The site considered here, on small ribosomal subunit protein uS9 from Pirellulaceae, poses a mixed chemical problem. Its helices expose nonpolar side chains among arginines and aspartates, so a binder must cover a greasy surface while accommodating both kinds of charge.

Target: MVAVKKDKINGDALGTGRRKSSVARVRVRAGSGKIVVNSKPMGEYFVNAQDQASIKQTLDAVGLNEQVDVLVRVSGGGMTGQSGAVRMGLARALVSYDESLHEPLRDGSYLTRDSRMKERKKPGLRGARRGVQFSKR

Starting binder, 74 residues in two helices: GEEEEEEEDLEVMQAMMRIYERNKAALLEEAAAAAASGGEGSEAIVRALLQRIENMEKNMANFMRLYLKDIQDD

All structures and binding effects here are model predictions, and experiments might show otherwise. Each candidate is built from, and compared with, the best design so far, called the baseline. Changes are always in the binder, and the residues they touch belong to the target.

Problem: Glu8 becomes Ile, Asp9 becomes Glu and Met16 becomes Phe. Glu8 grazes target Arg92, Asp9 salt-bridges it, and Met16 rests on Val62, Ala91, Leu94 and Val95. Would this disrupt binding?

Solution: No, predicted binding looks undisturbed, and the baseline stays. Phe16 keeps methionine's partners and adds Thr58, while Glu9 trades the bridge for contact with Met88. Gain and loss may cancel.

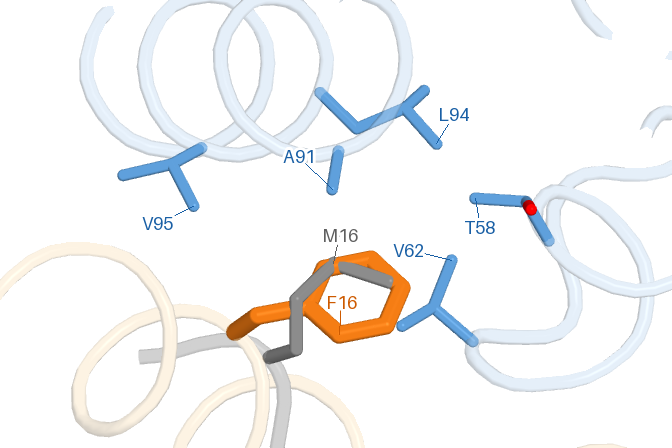
Met16 to Phe near target Thr58, Val62, Ala91, Leu94 and Val95, with the old side chain gray, the new orange and target residues blue. Each close-up shows one of several predicted models, with close polar atoms joined by dashes; only those that persist from model to model count as bonds in the text.

Problem: Arg52, which brushes target Gly63, Asn65 and Gln67, becomes Lys, and Gln72, with no steady partner, becomes Glu. Does binding improve?

Solution: No, computed binding is on a par, so neither is kept. Lys52 preserves the charge and only skims the target, and Glu72 finds no partner.

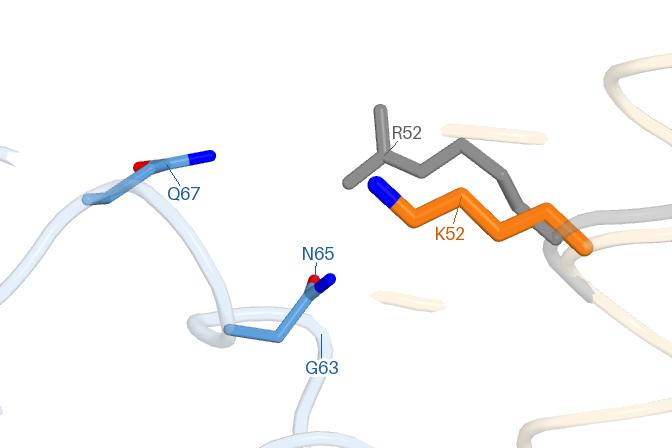
Arg52 to Lys near target Gly63, Asn65 and Gln67.

Problem: Ile19 becomes Leu, Met56 becomes Lys and Tyr67 becomes His. Ile19 lies against target Val62, Val95 and Asp98, Met56 against Val62 and Gly63, and Tyr67 against Met88. True or false: this candidate binds less tightly.

Solution: True, it is predicted to bind less tightly and is dropped. Leu19 and His67 keep their partners, but Lys56 turns to salt-bridge target Asp60, and binder Asn23 loses its hydrogen bond to Val62's backbone. The new bridge may not repay the poorer fit around Val62.

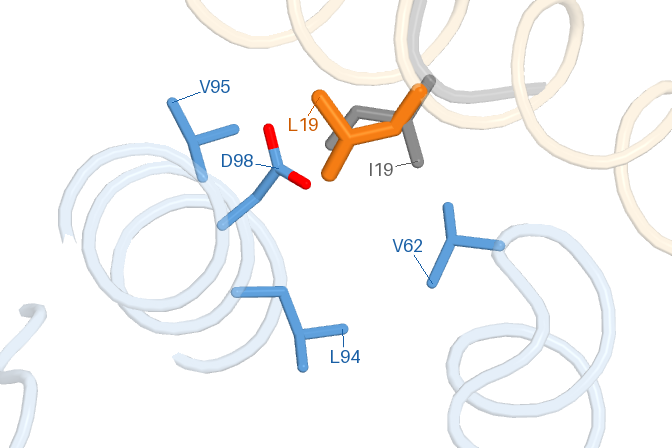
Ile19 to Leu near target Val62, Leu94, Val95 and Asp98, with the old binder laid onto the new pose.

Problem: Arg22, which salt-bridges target Asp98 and leans on His102, becomes Ser. Asn59, lying against Gln57, Asp60 and Ala61, becomes Ile. Is this a stronger binder or a weaker one?

Solution: A far weaker one by prediction, and it is discarded. No reliable bound arrangement emerges. Serine cannot replace the salt bridge, and branched isoleucine might crowd the target helix, so either could be responsible.

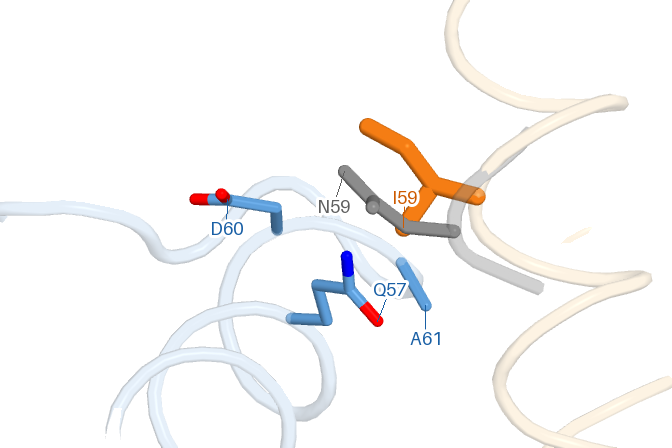
Asn59 to Ile, with target Gln57, Asp60 and Ala61.

Problem: Asp9, bridged to target Arg92, becomes Glu, and Glu11, which grazes Met1 and Val2, becomes Gln. Can this candidate out-bind the baseline?

Solution: No, the prediction is a tie, and the baseline stands. Glu9 holds the bridge here, and Gln11 hydrogen-bonds to Met1's backbone. A bond to a probably mobile chain end may be worth little.

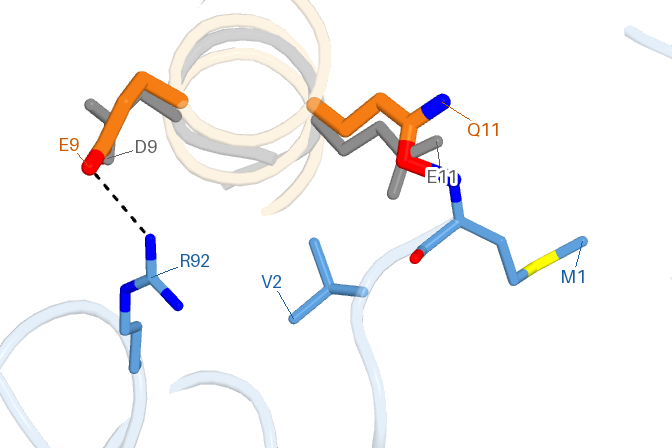
Glu11 to Gln and Asp9 to Glu near target Met1, Val2 and Arg92, with the old binder superimposed.

Problem: Ile19, on target Val62, Val95 and Asp98, becomes Phe, and Tyr20, just reaching Ala61 and Val62, becomes Leu. Would this disrupt binding?

Solution: Yes, modelled binding suffers, so both are dropped. Phe19 gains Leu64 and Leu94 but leaves Val95, Leu20 brushes only Ala61, and binder Met56 slips off Val62. Either change could unsettle the packing between the binder's helices.

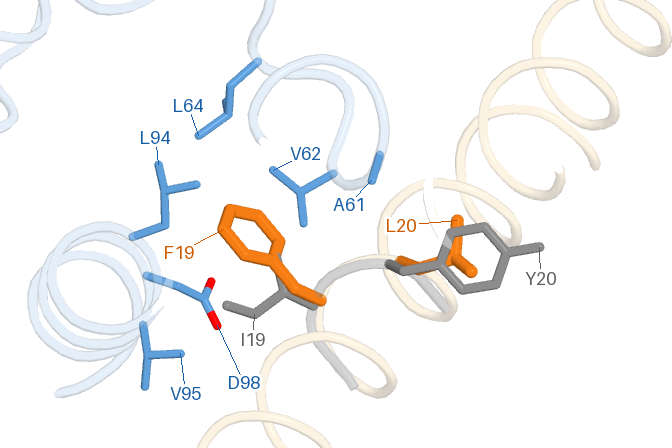
Ile19 to Phe and Tyr20 to Leu near target Ala61, Val62, Leu64, Leu94, Val95 and Asp98.

Problem: Asn59, against target Gln57, Asp60 and Ala61, becomes Gly, and Met60, on Ala61, becomes Trp. Does binding improve?

Solution: Yes, predicted binding improves, giving a new baseline. Gly59 hardly meets the target, while Trp60 sits on Ala61. Glycine may make room as the broad ring covers the small alanine, though their contributions cannot be separated.

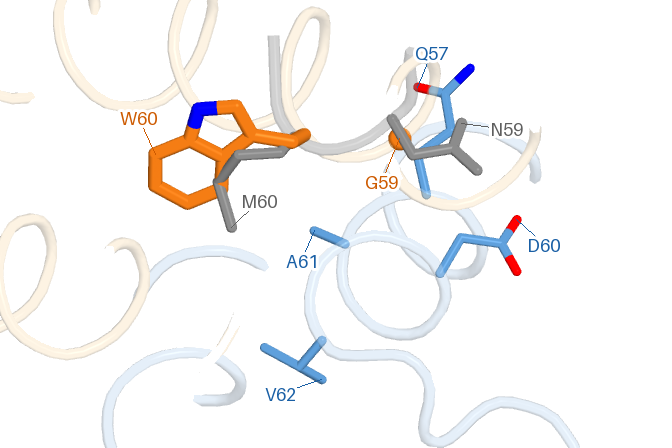
Asn59 to Gly and Met60 to Trp near target Gln57, Asp60, Ala61 and Val62.

Problem: Asn62, on target Gln57, becomes Met, and Leu66, on Arg87, becomes Asp. Asp74, now without a steady partner, becomes Gln. True or false: this candidate binds less tightly.

Solution: False; it is expected to bind more tightly, and all three carry forward. Met62 and Asp66 keep the same partners, and Gln74 brushes Arg18 and Met88. Placing a negative charge beside Arg87 plausibly helps, although that change is not tested alone.

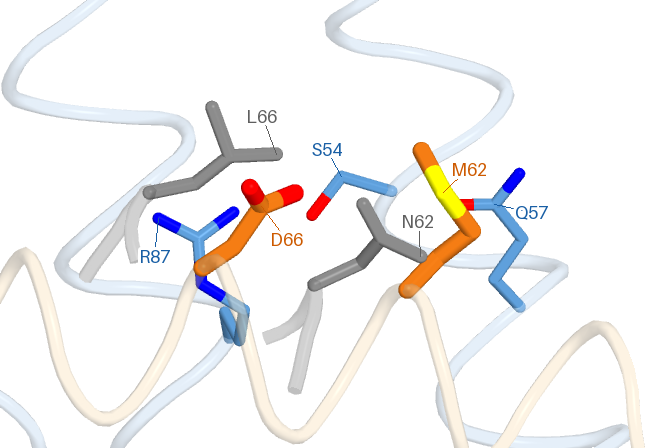
Leu66 to Asp and Asn62 to Met near target Ser54, Gln57 and Arg87.

Problem: Asp9, which touches target Met88 and salt-bridges Arg92, becomes Gln, and Ala26, with no steady contact, becomes Glu. Is this a stronger binder or a weaker one?

Solution: A stronger one by prediction, and it becomes the baseline. Gln9 only grazes Met88 and Arg92, and Glu26 has no partner. The contacts do not explain the gain, but the lost bridge appears dispensable.

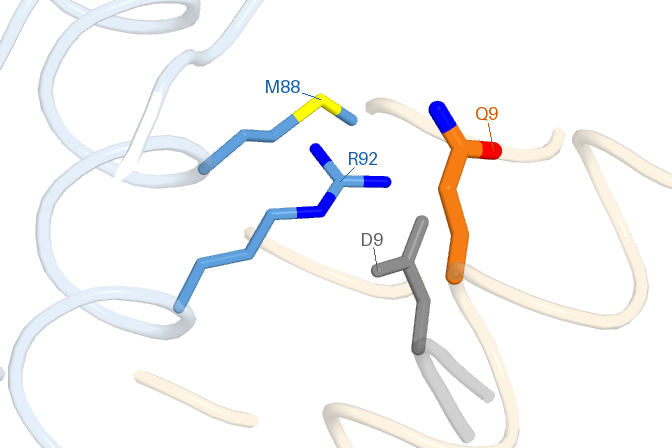
Asp9 to Gln near target Met88 and Arg92.

Problem: Glu29, with no steady partner, becomes Arg, and Tyr67, lying on target Arg87 and Met88, becomes Met. Can this candidate out-bind the baseline?

Solution: No, it ties in the prediction and is not kept. Arg29 finds no partner, and Met67 covers the same residues as tyrosine, suggesting that the ring is optional.

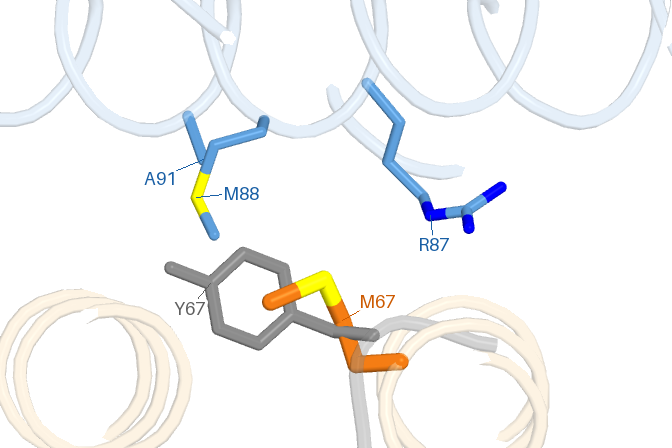
Tyr67 to Met near target Arg87, Met88 and Ala91.

Problem: Glu2, without a lasting contact, becomes Ser, and Arg52, which skims target Gly63 and Gln67, becomes Leu. Would this disrupt binding?

Solution: No, computed binding is much the same, and the baseline stays. Neither new residue holds on to the target, so Arg52's light touch probably matters little.

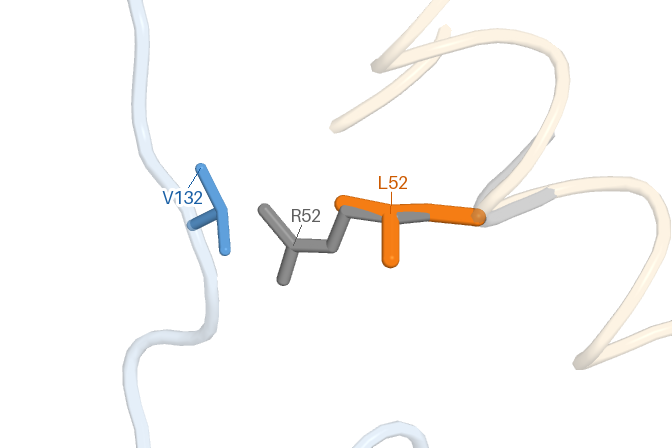
Arg52 to Leu with target Val132, the old binder laid onto the new pose.

Problem: Asp70, which salt-bridges target Arg19 and Arg87 and touches Met88, becomes Gln. Ile71, grazing Met88, becomes Val. Does binding improve?

Solution: No, predicted binding declines sharply, and both are rejected. Gln70 merely rests on Arg19, Val71 loses touch, and binder Met16 leaves Leu94. Removing the charge between two arginines is a likely cause, though shortening Ile71 may contribute.

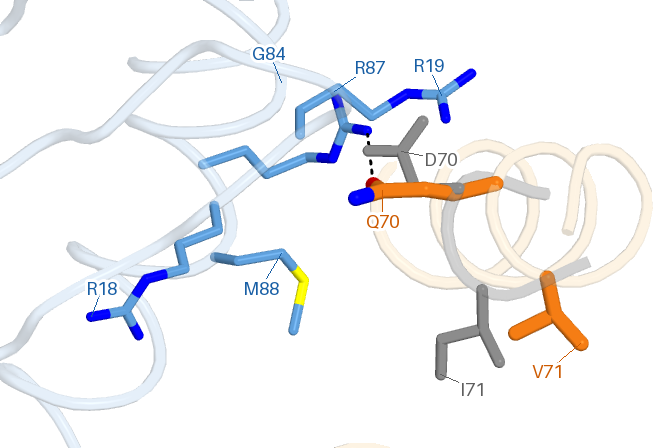
Asp70 to Gln and Ile71 to Val near target Arg18, Arg19, Gly84, Arg87 and Met88.

Problem: Glu29, with no steady partner, and Asn55, just reaching target Asp60, both become Lys. True or false: this candidate binds less tightly.

Solution: False; modelled binding is roughly equal, and the baseline holds. Lys29 stays free, and Lys55 lies against Asp60 without a salt bridge, which may be why it adds nothing evident.

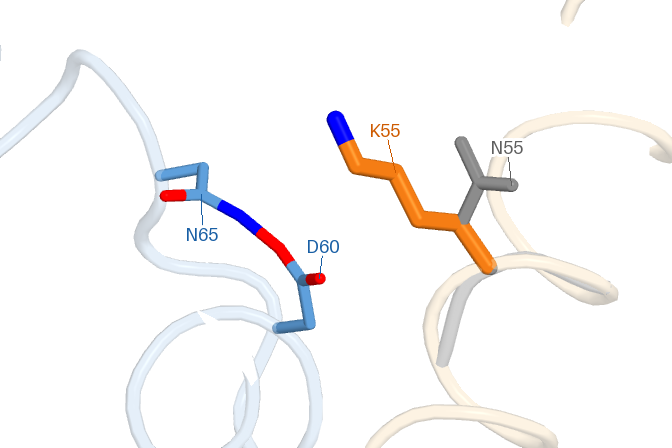
Asn55 to Lys near target Asp60 and Asn65, with the old binder superimposed.

Problem: Trp60, on target Ala61, becomes His, and Ile71, grazing Met88, becomes Asn. Is this a stronger binder or a weaker one?

Solution: A much weaker one by prediction, so it is dropped. His60 still meets Ala61, but Asn71 has no partner, binder Tyr67 and Asp70 leave Met88, and Met16 leaves Leu94. Smaller, more polar side chains at either position may loosen the nonpolar packing.

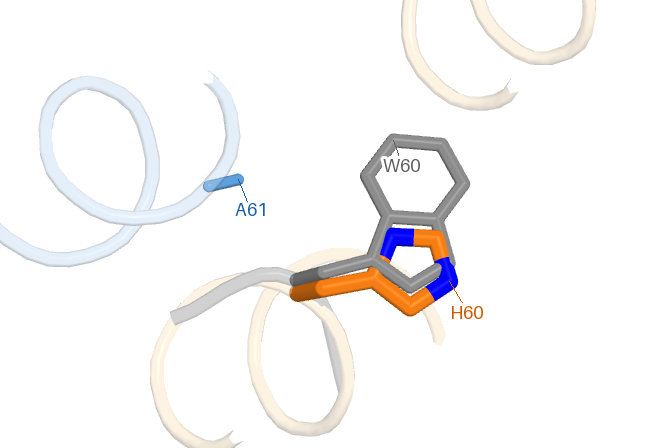
Trp60 to His beside target Ala61.

Problem: Tyr20, brushing target Ala61, becomes Leu, and Asp66, now salt-bridged to Arg87, becomes Glu. Can this candidate out-bind the baseline?

Solution: No, it is predicted to fall far short and is discarded. Glu66 keeps the bridge and hydrogen-bonds to Gln50, yet binder Met16 loses Leu94 and Val95, and Met56 loses Val62. Both Leu20 candidates lose that last contact, hinting that Tyr20 braces its neighbors, though the longer Glu66 could also shift the fit.

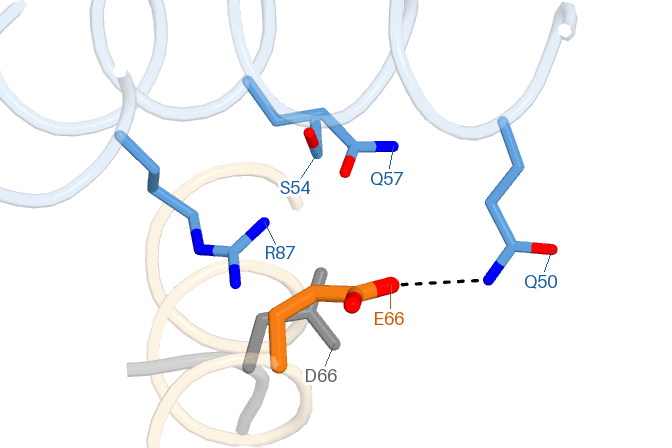
Asp66 to Glu near target Gln50, Ser54, Gln57 and Arg87.

Problem: Glu21, with no steady partner, and Arg52, skimming target Gly63 and Gln67, both become Leu. Tyr67, on Arg87 and Met88, becomes Met. Would this disrupt binding?

Solution: No, predicted binding looks unchanged, and the baseline remains. Neither leucine engages the target, and Met67 again stands in for tyrosine. Binder Asp73 loses its bridge to Arg19, perhaps offset by a hydrogen bond from Asp66's backbone to Arg87.

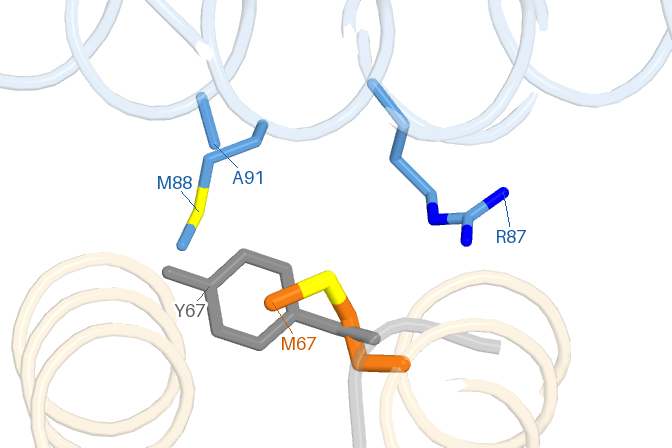
Tyr67 to Met beside target Arg87, Met88 and Ala91.

The best design overall carries Gln9, Glu26, Gly59, Trp60, Met62, Asp66 and Gln74. It is predicted to bind far better than the starting binder, with a confidently modelled interface.

Final binder: GEEEEEEEQLEVMQAMMRIYERNKAELLEEAAAAAASGGEGSEAIVRALLQRIENMEKGWAMFMRDYLKDIQDQ

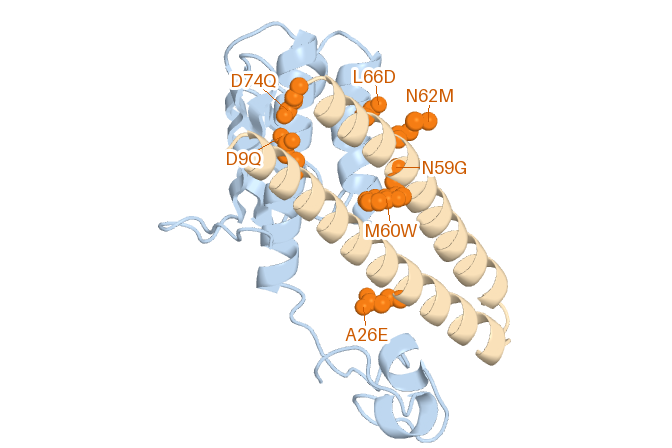
The final complex, with the target pale blue, the binder pale orange and side chains that differ from the start as orange spheres.

The predictions favor a nonpolar center with matching charges at its edges. Binder Val12, Ala15, Met16, Ile19, Met56 and Phe63 cover the patch around target Val62, Ala91, Leu94 and Val95. Gly59 paired with Trp60 suits the surface at Ala61, and either Tyr or Met at binder position 67 covers Met88.

At the edges, they favor binder Asp66 and Asp70 facing target Arg87 and Arg19, Arg22 facing Asp98, and Asn23 bonding to Val62's backbone. Binder positions 29 and 52 appear tolerant, and position 9 needs no charge.

Because the changes come in groups, the warnings are tentative. The predictions argue against removing the charge at binder position 22 or 70, putting lysine at 56, placing bulk at 19 or 59, and shrinking Tyr20, Trp60 or Ile71. A new polar contact is a poor trade if the central packing loosens.